Reading an antibody interface on a phage tail assembly protein, one mutation at a time

The target is a phage tail assembly protein from Alteromonadales, possibly one domain of it: MTEIIKLTFPVTVDGHEYAELNMRRPKVRDRLMVDKADISESESEIRYFSHLCEVSPDIIEELDWSDFVKLREALQAFLVSRPSV

The binder is an antibody Fv, a heavy and a light variable domain, and the starting design is: VH: DVQLQESGPSLVKPSQTLSLTCSVTGDPITRYWWSWIRKFPGNRLEYMGYVNHNGITYYNPSLKSRISITRDTSKNQYYLDLNSVTTEDTATYYCANRHGDYWGQGTLVTVSA VL: DIVLTQSPATLSVTPGNSVSLSCRASQSIVSFLHWYQQKSHESPRLLIKFTSELESGIPSRFSGSGSGTDFTLSINSVETEDFGMYFCQQGDTSLFTFGGGTKLEIK

Folding the sequences together gives this model.
Amino acid sequence: MTEIIKLTFPVTVDGHEYAELNMRRPKVRDRLMVDKADISESESEIRYFSHLCEVSPDIIEELDWSDFVKLREALQAFLVSRPSV
Amino acid sequence: DVQLQESGPSLVKPSQTLSLTCSVTGDPITRYWWSWIRKFPGNRLEYMGYVNHNGITYYNPSLKSRISITRDTSKNQYYLDLNSVTTEDTATYYCANRHGDYWGQGTLVTVSA
Amino acid sequence: DIVLTQSPATLSVTPGNSVSLSCRASQSIVSFLHWYQQKSHESPRLLIKFTSELESGIPSRFSGSGSGTDFTLSINSVETEDFGMYFCQQGDTSLFTFGGGTKLEIK
């Protein structure tokens, strides 16, 4: 199951344009993979969204802040969602 | 088509600065992120760093005190400067875009007295 | 740094046979593993990105698989033009790192 995040401000990174991202539903393992002692909290969050959206961290770093907030909101929606019956 | 060509000296003395140019044709360099990669004798590849489309750089921590990557958008070129070289910096140097779609042919730089 | 370990270091094969090349990451990189070919006197050439996405112009005899820490490049029915070096590269961090390479040579 994925959530589509439409970008208000599409990004072009290394010659490739992104107008949307697709975030998959996170598992606890996704958090553990990026919670390493050797990287900052900011770098961890970028890598986390990079893994969930399956795009290079370069793309996450180039997002407009308002679109980055959409990723945080999509993550929060997954934390409270329930399985379909 | 985007094409890349490295240029610069093939021989550099220890303690000097290695300076290379990558000339880009086919598109403005402002459309891409640009890297330097080197291949040591024995086939080990090392990613050295990049400059993004806004001119912001990232450097391999092992090189950060010695490396500088810059660009000149009017000449459609970007550059590598590696300070204080030793014989361990002998390698074939490649320019490439960040994600490896385009590579130059590579240039061998030998560091020796 | 994420360390990539490629095996074997050298692989001898008779043309027409199939081979698999291994790349193992020191930590999970999900699917952010790319494969390059480098023939003698040439620059590296991107073959596969994101584990299994075949680049345009690359023959369909090349394929990639794996996830997490274990990745494989497969070449079905090796041709003489396929001999050379193969490198894996991870793209999960700002510092890209490469495997040590596998040399594919004629048996």

Residues are numbered straight along each chain as shown, not by an antibody numbering scheme. Structures and outcomes alike are computed, not measured: each change is judged from a modelled complex and how favorable its interface looks. Whether any of these designs really binds is unknown.

The site on the target combines a strand-and-loop edge with neighboring helices. Thr12, Val13, His16 and Glu17 lie in strands, and Asp14 and Gly15 in the loop between them. Met33, Val34, Arg47, Ser50, His51, Pro57, Asp58 and Glu62 are helical, and Glu54, Val55 and Ser56 form another loop. The heavy chain faces a largely acidic patch, with Asp14, Asp58 and Glu62 at its center. In the starting model, heavy Trp33 packs across that patch, heavy Arg98 forms a salt bridge with Asp58, and heavy Asn97 and His99 bond to Asp14. The light chain covers the side around Met33, Arg47 and His51, where light Asp92 pairs with Arg47.

Each step below tests a mutation on the working design, meaning the best design so far. Try to answer each question before reading on.

Rate heavy-chain Y32Q, in the first heavy loop, as a modification to the binder's binding.
Prediction: Harmful, most likely, and by a large margin; the working design stays as it was. Tyr32 of the heavy chain packs on the target's Asp14 and Gly15. In the variant, Gln32 has no reliably modelled place against the target. Glutamine is polar but lacks an aromatic ring, so the loss of that packing surface is a likely reason.

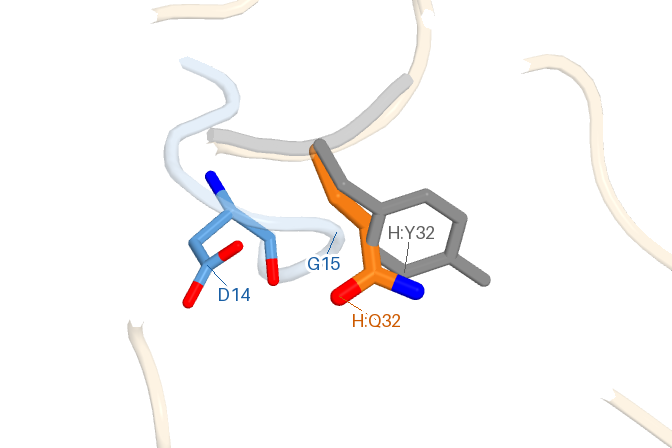
Heavy Y32Q laid onto the earlier design's pose, with the old side chain gray, the new one orange, and target residues Asp14 and Gly15 blue. In every panel, a dashed line is a polar contact in that particular model; the text goes by what most predictions agree on, which may be fewer bonds.

Statement: heavy-chain W33Y, one position along in the same loop, would impair recognition of the target. True?
Prediction: True, recognition would be impaired, plainly though not drastically. The working design keeps Trp33. That tryptophan packs on the target's Val13, Asp14, Asp58 and Glu62, while its backbone bonds to Asp14. Tyr33 keeps the backbone bond and most of the packing, and adds a hydrogen bond to Glu62, but no longer packs on Asp14. The smaller aromatic surface probably costs more than the new bond returns.

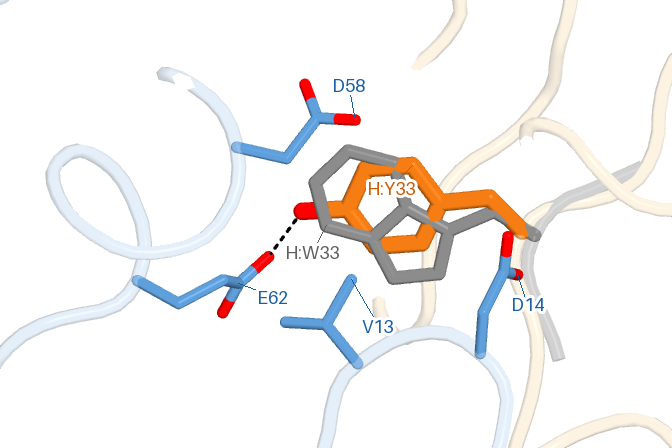
Heavy W33Y, shown with target residues Val13, Asp14, Asp58 and Glu62.

A colleague thinks the heavy-chain Y32Q/D101N variant binds the target more poorly than the working design. Is that so?
Prediction: Yes, your colleague is right, and the drop is large. Neither mutation is kept. Tyr32 again gives up its packing on Asp14 and Gly15. Asp101, in the third heavy loop, starts with its negative charge close to the target's Asp14, and asparagine removes that charge. Neither new side chain is placed with confidence. Y32Q alone already fares far worse, so it may account for the result; the pair cannot show what D101N does.

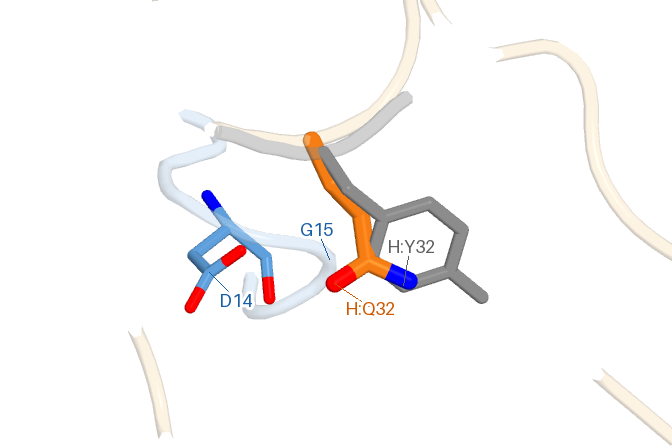
The Y32Q part of heavy Y32Q/D101N, laid onto the earlier design's pose beside target residues Asp14 and Gly15.

If you have time, could you check whether heavy-chain R98L, in the third heavy loop, gives the target a stronger partner?
Prediction: No, a much weaker one, so Arg98 remains in the working design. Arg98 forms a salt bridge with the target's Asp58, and its backbone bonds to Asp14. Leu98 has no dependable position at the interface. Leucine carries no charge and cannot replace the salt bridge, which is the likeliest reason for the loss.

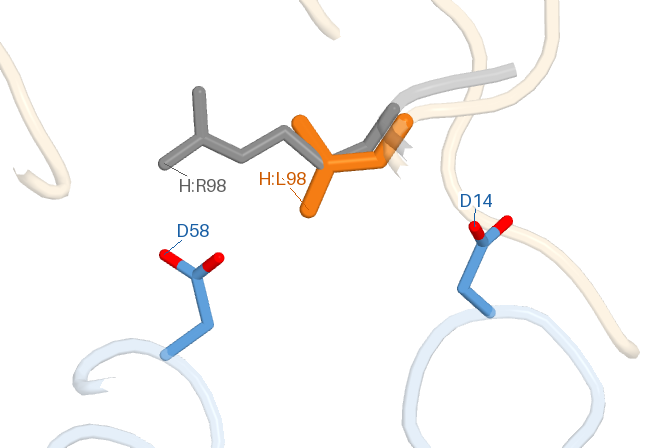
Heavy R98L, shown with target residues Asp14 and Asp58.

True or false: heavy-chain H53Y, in the second heavy loop, would cost the binder some of its binding to the target.
Prediction: True, a great deal of binding is lost, and His53 stays. This histidine packs on the target's Glu62 and hydrogen-bonds to it. The model gives Tyr53 no settled contact there. Tyrosine is bulkier and could in principle still hydrogen-bond, so a poor fit for its size is a reasonable guess, but no more than that.

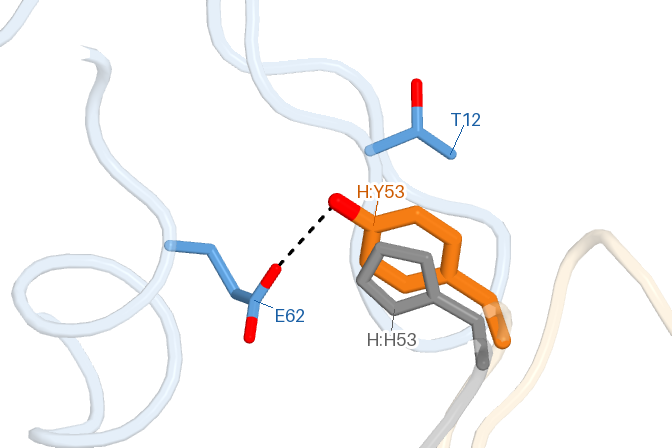
Heavy H53Y, shown with target residues Thr12 and Glu62.

Rate the heavy-chain double mutation N52T/H99N, which touches the second and third heavy loops.
Prediction: Harmful, most likely, and severely so; the working design keeps both original residues. Asn52 makes only marginal contact with the target's Glu62. His99 does much more: it packs on Asp14, hydrogen-bonds to Asp58, and bonds to Asp14 through its backbone. Neither Thr52 nor Asn99 is confidently placed. Losing the histidine's contacts looks like the larger change, but the two mutations were not separated, so the blame cannot be assigned.

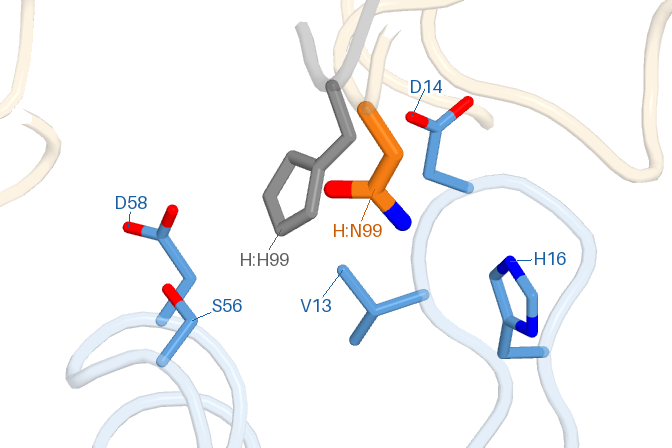
The H99N part of heavy N52T/H99N, shown with target residues Val13, Asp14, His16, Ser56 and Asp58.

Statement: heavy-chain N97Y, at the start of the third heavy loop's contact stretch, would impair recognition of the target. True?
Prediction: True, recognition would be badly impaired, and Asn97 is retained. The asparagine packs on the target's Asp14 and hydrogen-bonds to it. Tyr97 finds no trustworthy position in the model. Asparagine is small and polar, whereas tyrosine is much larger, so crowding near Asp14 is a plausible cause.

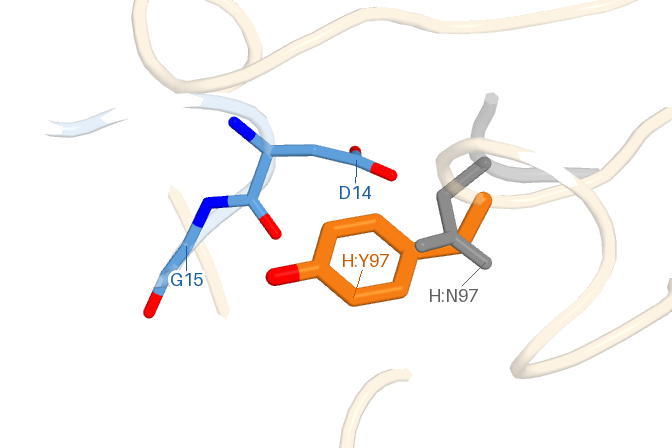
Heavy N97Y laid onto the earlier design's pose, with target residues Asp14 and Gly15.

A colleague expects the light-chain D92V variant, changed in the third light loop, to bind more poorly than the working design. Do you agree?
Prediction: No, it binds more strongly, and Val92 is carried forward. Asp92 forms a salt bridge with the target's Arg47 and also contacts His51. Val92 gives up both, packing on Arg47 and bonding to it through its backbone instead. Elsewhere, heavy His99 gains hydrogen bonds to Asp14 and Ser56 and packs on Ser56, while light Ser28 loses Met33 and light Phe32 loses Glu54. The contacts do not clearly explain the gain. They do suggest that the salt bridge is dispensable here.

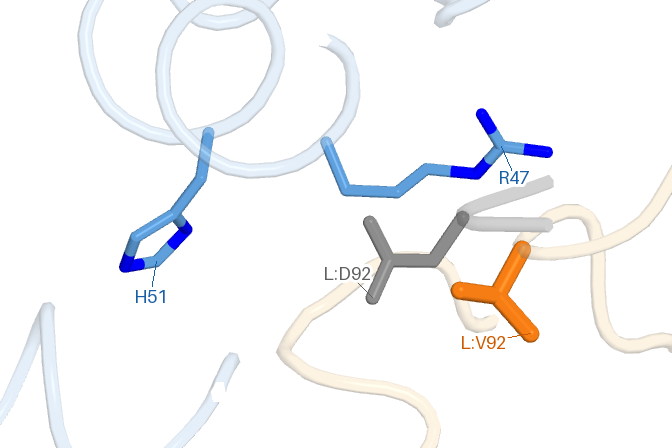
Light D92V, shown with target residues Arg47 and His51.

If you have time, could you check whether heavy-chain Y32K gives the target a stronger partner than the working design?
Prediction: No, a far weaker one, and Tyr32 stays. The tyrosine's packing on the target's Asp14 and Gly15 is not replaced by any confident contact from Lys32. A positive charge near Asp14 sounds attractive, but charge alone is evidently not enough in this model. Lysine, like glutamine, lacks the ring's flat surface, which may be part of the problem.

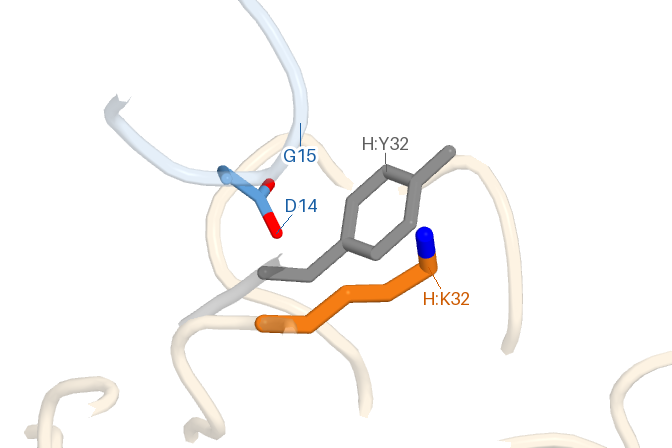
Heavy Y32K, shown with target residues Asp14 and Gly15.

True or false: heavy-chain Y32R, at that same position, would cost the binder some of its binding.
Prediction: False; binding is retained at about the same level. With no gain to keep, the working design still has Tyr32. Arg32 packs on Asp14 and Gly15 as the tyrosine does, and its side chain hydrogen-bonds to the backbone of Asp14. Against that, heavy Arg98 loses its backbone bond to Asp14, heavy His99 its packing on Ser56, and light Ser31 its bond to His51. Arginine's broad, polar end probably lets it stand in for the ring where lysine and glutamine do not.

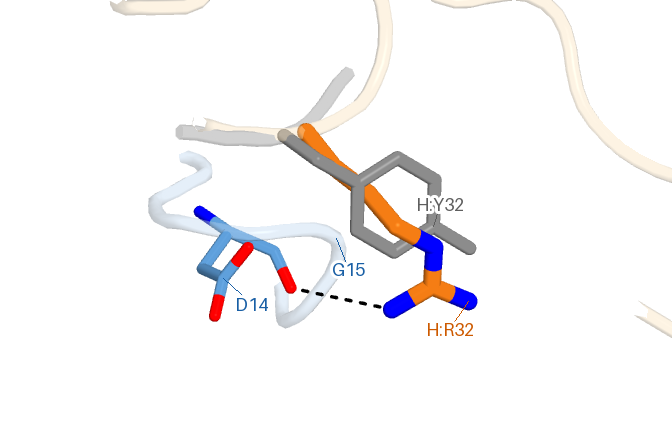
Heavy Y32R, shown with target residues Asp14 and Gly15.

Rate the light-chain double mutation F32S/S94T, in the first and third light loops.
Prediction: Neutral, most likely, so neither mutation is carried forward. Phe32 packs on the target's Arg47, Ser50, His51 and Pro57, whereas Ser32 only grazes Ser50 and Pro57. Ser94 has a slight contact with Arg47, and Thr94 has no lasting one. Light Val92 also loses its backbone bond to Arg47. The lost packing brings no clear penalty, which hints that the large ring is not essential, though the two mutations were tried only together.

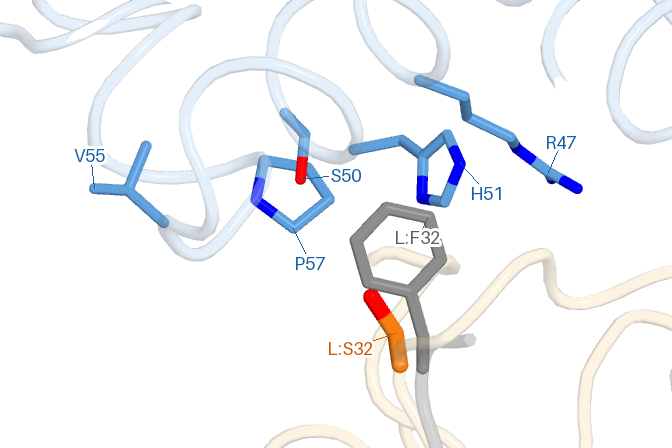
The F32S part of light F32S/S94T, shown with target residues Arg47, Ser50, His51, Val55 and Pro57.

Statement: heavy-chain R98N would impair recognition of the target. True?
Prediction: True, recognition would be plainly impaired, and Arg98 stays. Asn98 keeps the backbone bond to the target's Asp14 but loses the salt bridge with Asp58. Around it, heavy Trp33 stops packing on Glu62, and heavy His99 trades its side-chain bond to Asp14 for contacts with His16. As with leucine, the missing positive charge is the likely cause.

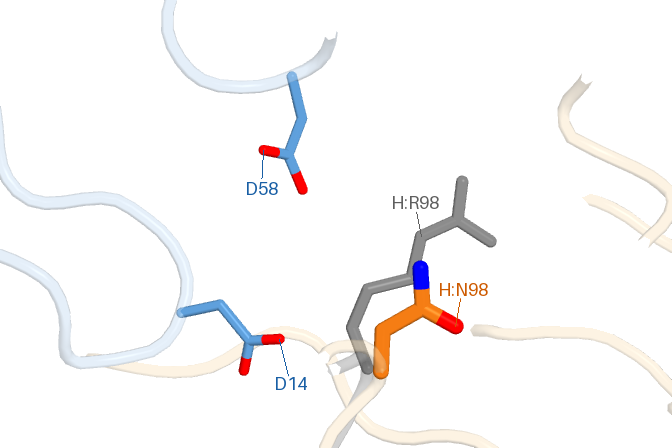
Heavy R98N, shown with target residues Asp14 and Asp58.

A colleague thinks the heavy-chain W33R variant binds the target more poorly than the working design. Your opinion?
Prediction: Yes, your colleague is right, and by a wide margin; Trp33 is kept. The tryptophan's packing on Val13, Asp14, Asp58 and Glu62 disappears, and Arg33 has no confident placement. A positive charge might seem welcome among these acids, yet it does not make up for the lost aromatic surface, the same surface that tyrosine only partly supplies.

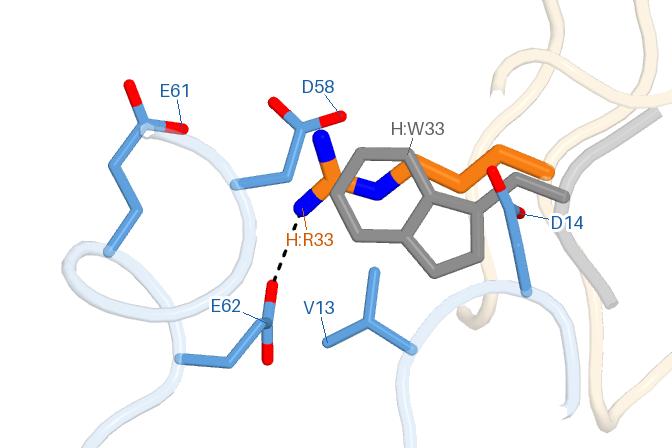
Heavy W33R, shown with target residues Val13, Asp14, Asp58, Glu61 and Glu62.

If you have time, could you check whether heavy-chain D101A gives the target a stronger partner?
Prediction: No, an equivalent one, and Asp101 remains in the working design. Asp101 now hydrogen-bonds to the target's His16 while its negative charge sits close to Asp14. Ala101 has no steady contact, so a helpful feature and an unhelpful one vanish together, which may be why little changes. Nearby, heavy Arg31 gains a side-chain bond to the backbone of Gly15, and heavy His99 stops packing on Ser56.

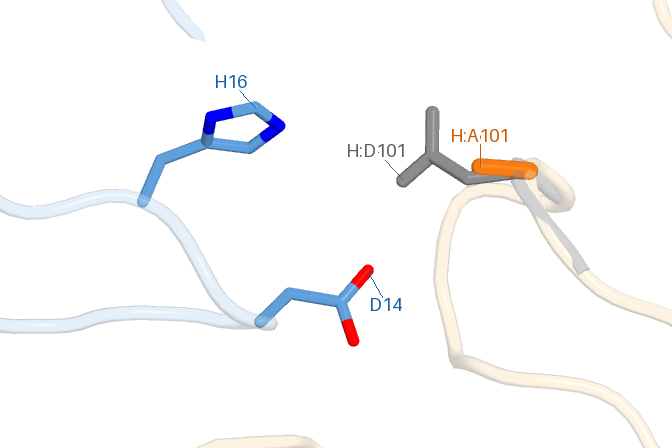
Heavy D101A, shown with target residues Asp14 and His16.

True or false: light-chain E53Q, in the second light loop, would cost the binder some of its binding to the target.
Prediction: False; it gains binding, and Gln53 joins the working design. Glu53 holds its negative charge close to the target's Glu54, an unfavorable pairing. Gln53 is neutral and hydrogen-bonds to Glu54. Replacing repulsion with a polar contact is the likely reason for the gain.

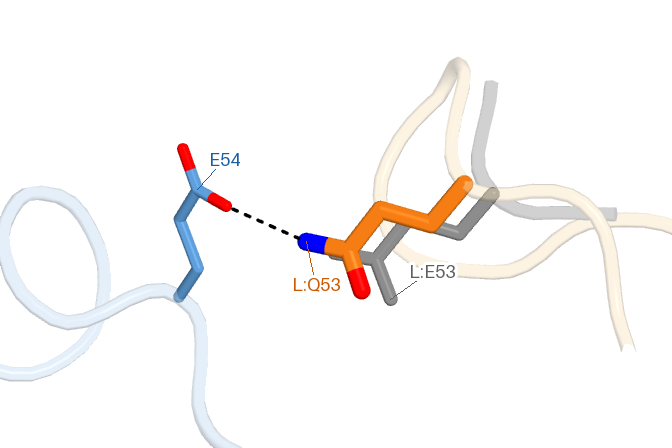
Light E53Q, shown with target residue Glu54.

Rate light-chain V30Y, in the first light loop, as a modification to the binder's binding.
Prediction: Harmful, most likely, to a plain degree, so Val30 stays. Val30 packs on the target's Met33, Val34 and His51. Tyr30 keeps all of these, adds Arg47, and its side chain bonds to the backbone of Met33. Other contacts go, however: heavy Arg31's salt bridge with Glu17, heavy Asp101's bond to His16, and light Ser28's bond to the backbone of Met33. The larger side chain perhaps gains locally at its neighbors' expense.

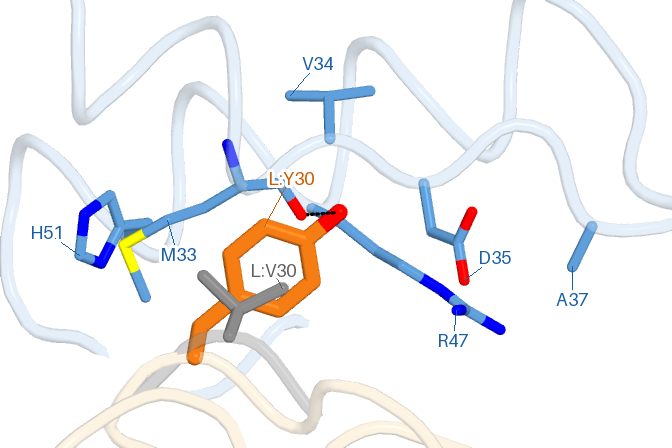
Light V30Y, shown with target residues Met33, Val34, Asp35, Ala37, Arg47 and His51.

Statement: the double mutation heavy-chain N54D/light-chain F32L would impair recognition of the target. True?
Prediction: Not true; recognition would improve, and both mutations are carried forward. Asn54, in the second heavy loop, has no steady target contact, and Asp54 brings a negative charge close to Glu62, which would normally be unhelpful. Phe32 packs on Arg47, Ser50, His51 and Pro57, while Leu32 packs only on Ser50 and Pro57. Light Ser28 loses Lys36 and Ala37, and light Val92 loses its backbone bond to Arg47. These contacts do not explain the gain, and it cannot be credited to either mutation alone.

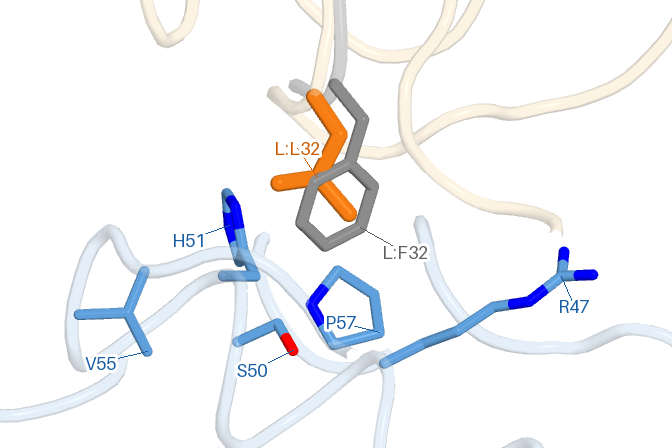
The light F32L part of heavy N54D/light F32L, shown with target residues Arg47, Ser50, His51, Val55 and Pro57.

A colleague thinks the light-chain V92W variant binds the target more poorly than the working design. Is that true?
Prediction: Yes, your colleague is right, and the loss is large; Val92 stays. Val92 packs on the target's Arg47. Trp92 reaches further, packing on Val34, Ala37, Ile39 and Arg47 and bonding to Arg47 through its backbone. More contact does not mean a better interface here. Tryptophan's bulk may fit poorly at this position, although the listed contacts do not show how.

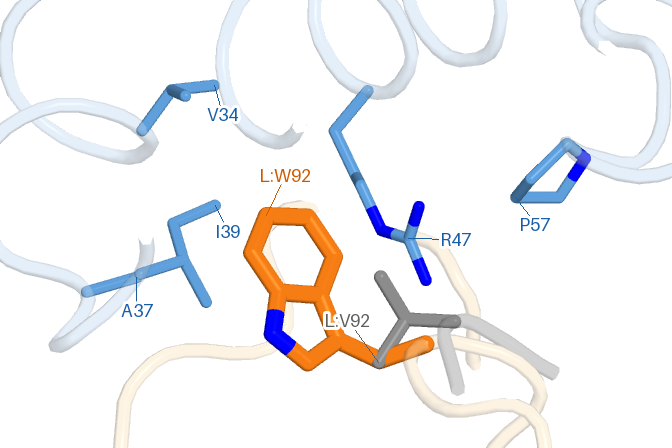
Light V92W, shown with target residues Val34, Ala37, Ile39, Arg47 and Pro57.

The overall best is therefore the working design carrying light D92V, light E53Q and the pair heavy N54D/light F32L. It is predicted to be far better than the starting design, with a confidently modelled interface: VH: DVQLQESGPSLVKPSQTLSLTCSVTGDPITRYWWSWIRKFPGNRLEYMGYVNHDGITYYNPSLKSRISITRDTSKNQYYLDLNSVTTEDTATYYCANRHGDYWGQGTLVTVSA VL: DIVLTQSPATLSVTPGNSVSLSCRASQSIVSLLHWYQQKSHESPRLLIKFTSQLESGIPSRFSGSGSGTDFTLSINSVETEDFGMYFCQQGVTSLFTFGGGTKLEIK

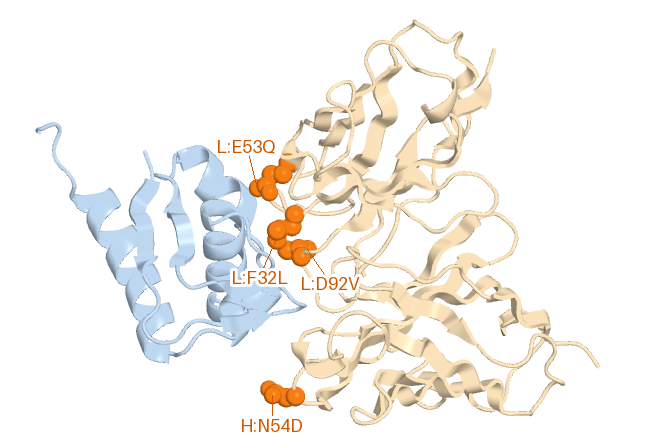
The whole final complex, target pale blue and binder pale orange, with the side chains that differ from the start as orange spheres.

What does this target want from a binder? The predictions favor a heavy chain that meets the acidic patch with a few specific side chains. Position 33 wants the full aromatic surface of tryptophan against Val13, Asp14, Asp58 and Glu62; tyrosine is a step down and arginine a collapse. Position 98 wants arginine for Asp58, since both uncharged replacements lose ground. Position 32 accepts tyrosine or arginine against Asp14 and Gly15, but not glutamine or lysine, so positive charge by itself is no recipe. Asparagine at 97 and histidine at 53 are favored over tyrosine. Histidine at 99 is probably worth keeping for its contacts with Asp14, Ser56 and Asp58, though its replacement was tested only alongside N52T. Position 101 is tolerant: alanine does about as well as aspartate.

On the light chain, the predictions favor modest side chains. Valine at 92 does better against Arg47 than either aspartate or the much larger tryptophan, and valine at 30 is preferred to tyrosine beside Met33, Val34 and His51. At 53, a neutral polar glutamine suits Glu54 better than a glutamate. Position 32 seems not to need phenylalanine, and leucine is present in the best design, but both replacements there came with a second mutation, so that lesson stays tentative. So does any benefit from heavy Asp54.

The things to avoid are losing the positive charge opposite Asp58, shrinking or replacing the tryptophan at heavy 33, and setting a glutamate against Glu54. It is also unwise to assume that a bigger side chain, or one with more contacts, will be predicted to bind better.